Scientist: How does a nanobody grip a site made of loops, where oily side chains and prolines mix with small polar residues and backbone groups? That is the problem posed by this Rieske domain-containing protein from Flavobacteriales.

The target sequence is MKFVKFTNLFLLLFLFACEGDNINNNNPFLPNFSFQVTINTSFPLYSPLQFPGNAVIVNEVNAGILGLVVFNSGSGIFAYDLACPNQTLSSCSTMTLQGIEVKCPCDEATYNLFTGLPSDPQLRYPLRRYRVEVAGATIRIFN

The starting nanobody is EVQLVESGGGVVQPGGSLRLSCVASRIIVKLTIMAWYRQTPGNQRDWLATIYPDGGTNYADSVKGRFTVSRDNAKNTVYLQMNSLRPEDTALYYCRDIWYNYWGQGTLVTVSS

Colleague: In general, by covering the oily patches while leaving the polar groups with partners. All structures and outcomes here are computed, not measured. Numbering runs sequentially along each chain, with no antibody scheme.

Scientist: The first step is p.Tyr52Leu, in CDR2. What happens?

Colleague: It ranks far worse. The binder's Tyr52 lies against target Leu89, Ser90 and Ser91, but with leucine no reliable pose emerges. Leucine keeps hydrophobicity while giving up the ring and hydroxyl, so oiliness alone seems insufficient.

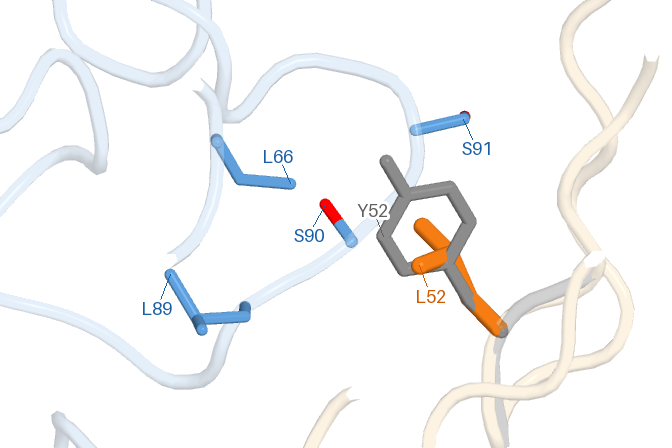
The p.Tyr52Leu variant is laid onto the parent pose by target Leu66, Leu89, Ser90 and Ser91, with the old side chain gray, the new orange and the target blue. The close-ups each come from a single predicted structure, whose polar contacts are dashed; the text counts only contacts that most of the models share.

Scientist: And p.Arg96His, in CDR3?

Colleague: Predicted binding is greatly reduced. Arg96 hydrogen-bonds to target Asn62, whereas the histidine variant cannot be placed with confidence. The shorter, mostly neutral side chain may lack arginine's reach or charge.

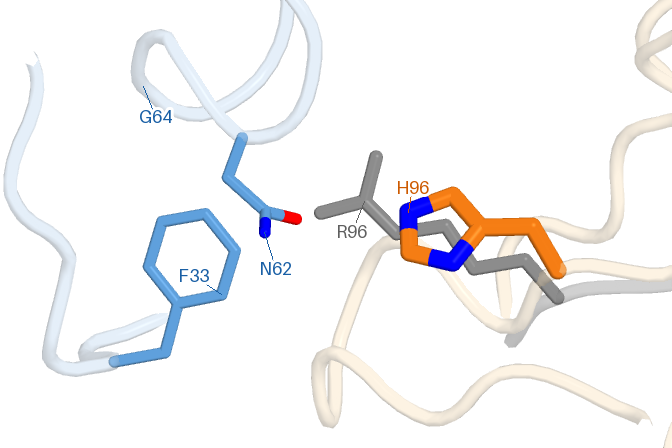
The p.Arg96His change is shown with target Phe33, Asn62 and Gly64.

Scientist: What about p.Ile98Leu, in the same loop?

Colleague: The modelled interface improves, and this becomes the parent sequence. Ile98 only grazes target Phe33 and Ile65. Leucine is just as light in its touch but also reaches target Pro31 and Leu66. Moving the branch outward perhaps suits this oily patch.

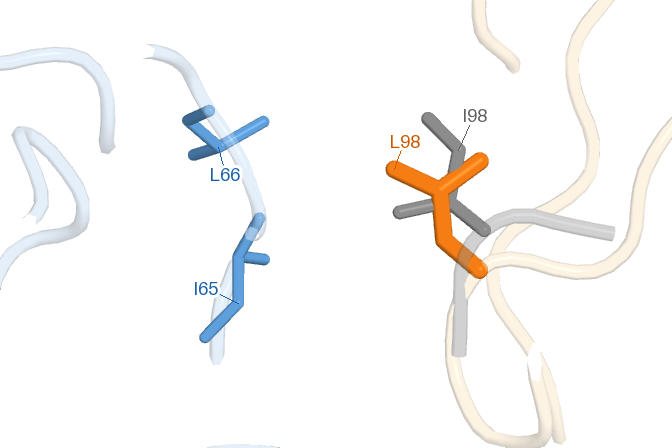
The p.Ile98Leu change is shown with target Ile65 and Leu66.

Scientist: How does p.Asn101Asp fare, also in CDR3?

Colleague: It ranks far below the parent sequence. Asn101 rests on target Phe33, and with aspartate the pose becomes uncertain. Their shapes are nearly identical, which suggests the cost is a negative charge beside a nonpolar ring.

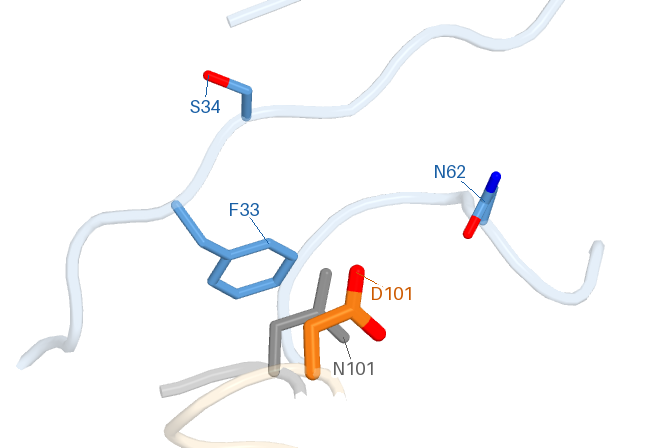
The p.Asn101Asp change is shown with target Phe33, Ser34 and Asn62.

Scientist: What does p.Trp99Ile do to CDR3?

Colleague: The modelled interface deteriorates sharply. Trp99 spreads across target Phe29, Leu30 and Pro31, while isoleucine yields no dependable pose. A small branched side chain probably cannot cover that hydrophobic stretch as the broad indole does.

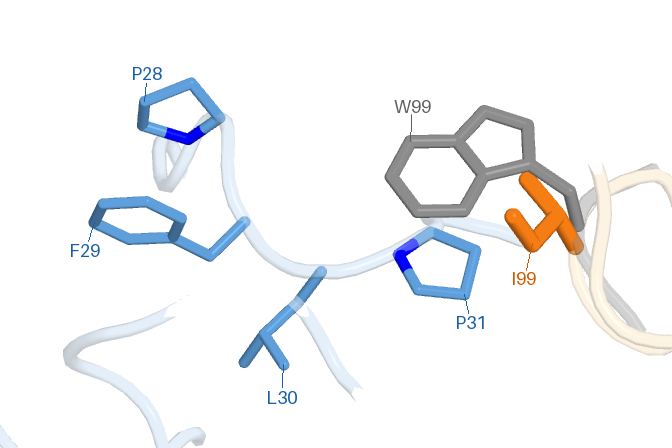
The p.Trp99Ile variant is laid onto the parent pose by target Pro28, Phe29, Leu30 and Pro31.

Scientist: Back in CDR2, what of p.Thr57Ile?

Colleague: Predicted binding is greatly improved, and the change is carried forward. Threonine and isoleucine both merely brush target Ser91, so the local contact doesn't explain it. Elsewhere, the binder's Leu98 now settles against target Ile65, hinting at an indirect effect on how the nanobody sits.

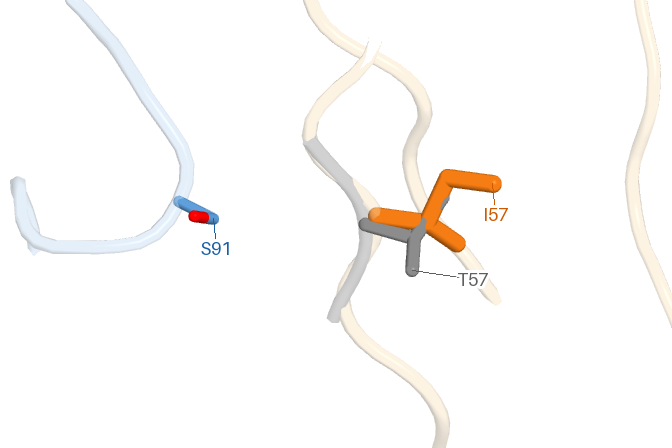
The p.Thr57Ile change is shown with target Ser91.

Scientist: And p.Pro53Ala, in that loop too?

Colleague: It ranks better and joins the parent sequence. Neither residue touches the target consistently, so contacts give no reason. Removing proline's backbone constraint might let the loop adjust around the neighbouring Tyr52.

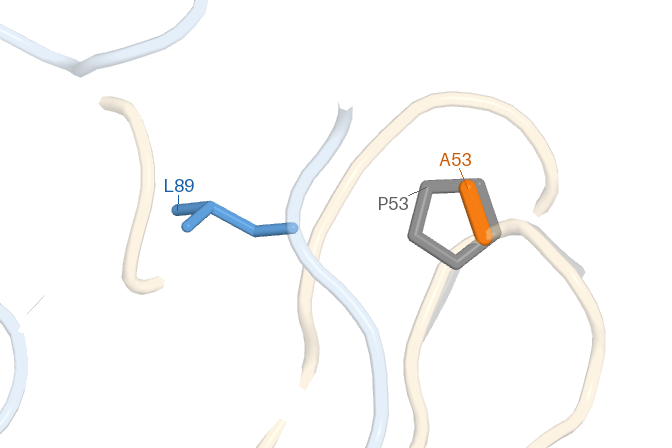
The p.Pro53Ala change is shown with target Leu89.

Scientist: How does p.Asn58Thr in CDR2 compare?

Colleague: Predicted binding is reduced, so asparagine stays. Asn58 both rests on target Ser91 and hydrogen-bonds to its backbone. Threonine keeps the packing but loses the bond, probably because its hydroxyl cannot reach as far as the amide.

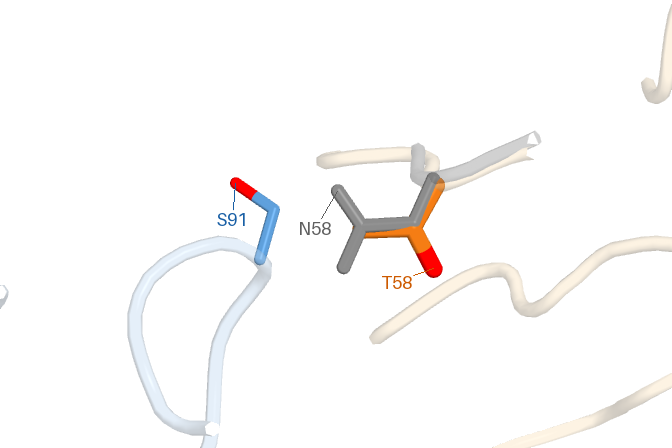
The p.Asn58Thr change is shown with target Ser91.

Scientist: And p.Asn58Tyr?

Colleague: That ranks far worse, with no trustworthy pose to replace asparagine's hold on target Ser91. Since both a shorter and a bulkier hydroxyl-bearing residue fall behind, the amide's size and geometry appear to matter.

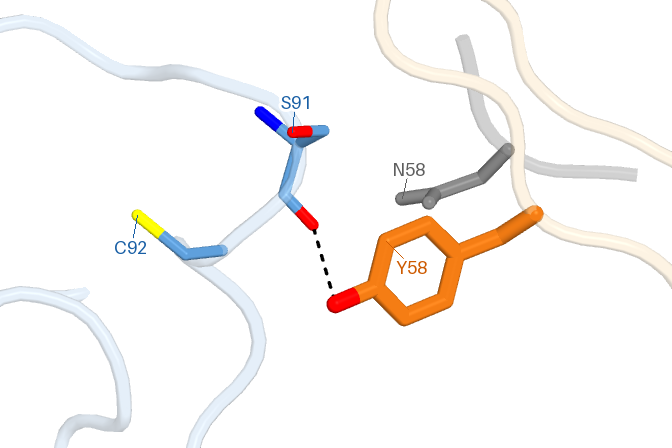
The p.Asn58Tyr change is shown with target Ser91 and Cys92.

Scientist: What comes of p.Tyr52Asp?

Colleague: The modelled interface deteriorates badly. Tyrosine's fit along target Leu89 to Ser91 gives way to an uncertain placement. Aspartate could in principle bond to serines, but like leucine it offers no broad ring, which may be their shared problem.

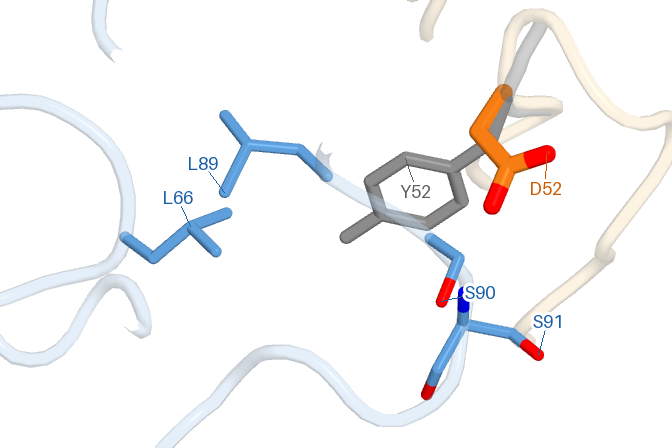
The p.Tyr52Asp variant is laid onto the parent pose by target Leu66, Leu89, Ser90 and Ser91.

Scientist: What about p.Asn101Phe?

Colleague: Predicted binding is essentially unchanged, and the parent sequence stands. Phenylalanine keeps asparagine's contact with target Phe33 and adds target Pro31 and Ile65. The binder's Arg96 regains its bond to target Asn62, which had lapsed, but framework Tyr37 loses its packing on target Val61. These shifts may cancel. Tolerance of a large neutral residue also fits charge being aspartate's difficulty here.

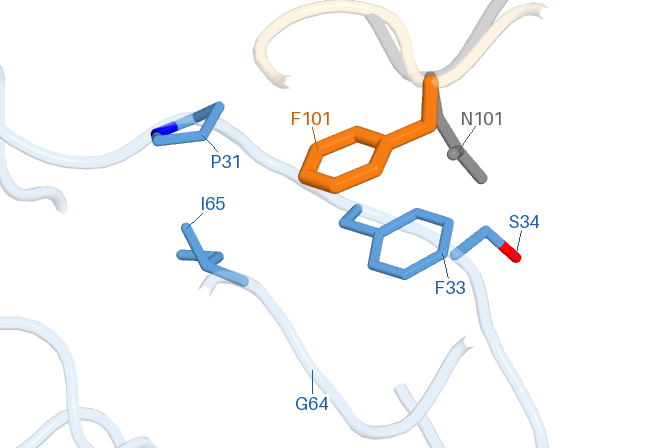
The p.Asn101Phe change is shown with target Pro31, Phe33, Ser34, Gly64 and Ile65.

Scientist: How does p.Leu31Asp + p.Ile33Pro + p.Ile57Val do, across CDR1 and CDR2?

Colleague: The modelled interface improves, and all three enter the parent sequence. Binder position 31 has no lasting target contact as leucine or aspartate. The binder's Pro33 sits on target Leu89 as isoleucine did, and Val57 skims target Ser91 like its predecessor. These similar contacts don't explain the gain, and no single change can be credited.

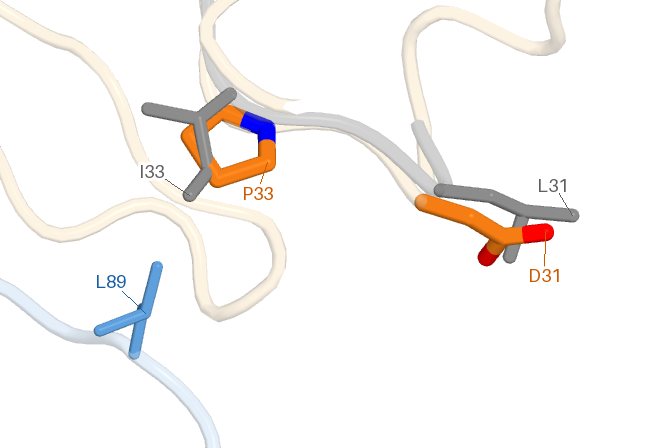
The p.Ile33Pro and p.Leu31Asp changes are shown with target Leu89.

Scientist: And p.Tyr52His?

Colleague: It ranks far worse. Tyrosine's contacts with target Leu89, Ser90 and Ser91 are replaced by no convincing pose. Histidine is aromatic but smaller and more polar, so apparently not just any ring will serve.

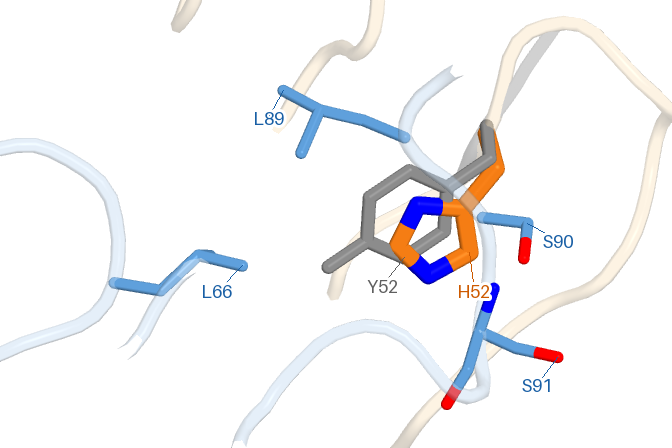
The p.Tyr52His variant is laid onto the parent pose by target Leu66, Leu89, Ser90 and Ser91.

Scientist: What does p.Gly56Leu do in CDR2?

Colleague: Predicted binding is reduced, and glycine is kept. Both residues only just reach target Ser91, leaving the loss unexplained by contacts. Glycine may permit a backbone turn that leucine strains.

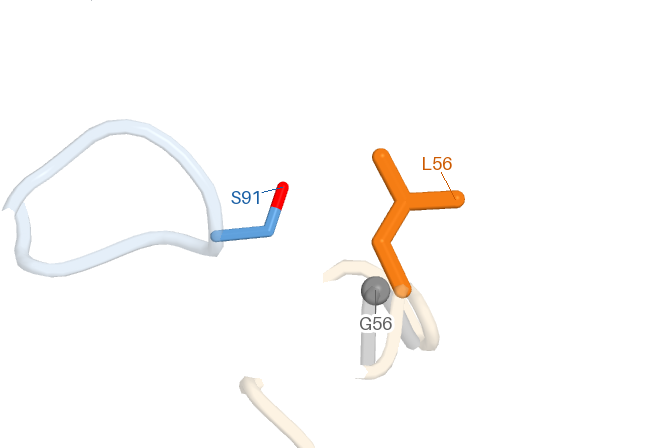
The p.Gly56Leu change is shown with target Ser91.

Scientist: And p.Tyr52Ser?

Colleague: The modelled interface deteriorates greatly. Serine keeps a hydroxyl, but tyrosine's packing along target Leu89 to Ser91 is succeeded by an unresolved pose. Every replacement tried here is smaller, so the likeliest need is tyrosine's full reach and flat surface.

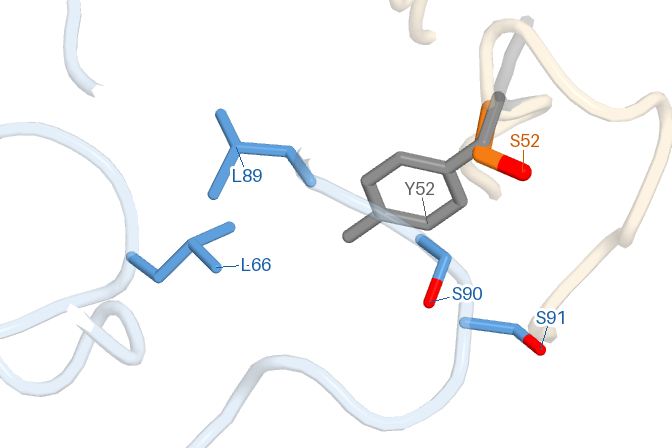
The p.Tyr52Ser variant is laid onto the parent pose by target Leu66, Leu89, Ser90 and Ser91.

Scientist: Which design is best overall?

Colleague: The one carrying p.Leu31Asp + p.Ile33Pro + p.Pro53Ala + p.Thr57Val + p.Ile98Leu relative to the start. It ranks far better than the starting nanobody, and its predicted interface is confident.

Its sequence is EVQLVESGGGVVQPGGSLRLSCVASRIIVKDTPMAWYRQTPGNQRDWLATIYADGGVNYADSVKGRFTVSRDNAKNTVYLQMNSLRPEDTALYYCRDLWYNYWGQGTLVTVSS

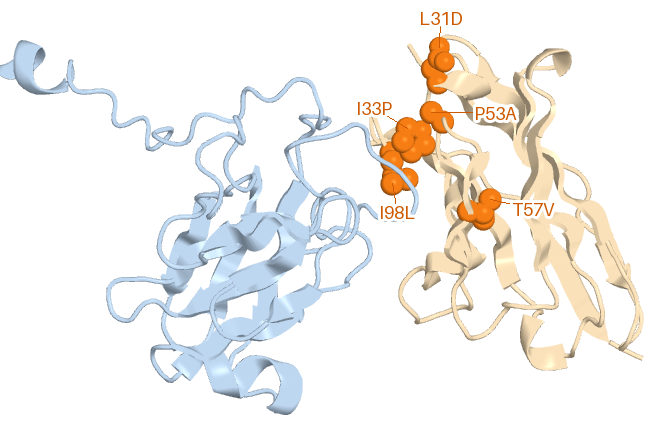
The whole final complex shows the target in pale blue, the binder in pale orange and side chains differing from the start as orange spheres.

Scientist: So what does this target want from a binder?

Colleague: The predictions favor large aromatics on two of its loops: binder Trp99 over target Phe29, Leu30 and Pro31, and binder Tyr52 along target Leu89 to Ser91. They favor the amide of binder Asn58 for the backbone of target Ser91, and a neutral residue at binder position 101 against target Phe33. The binder's Pro33 covers target Leu89, while framework Tyr37, Arg45 and Trp103 pack around target Val61.

The predicted gains come from changes around these anchors, including leucine at binder position 98, alanine at 53 and a branched hydrophobic residue at 57. Arg96 is preferred over histidine, although its hydrogen bond is absent from the final model. The predictions argue against shrinking either aromatic anchor, trading away the Asn58 amide, putting leucine in place of Gly56, or placing a negative charge at binder position 101.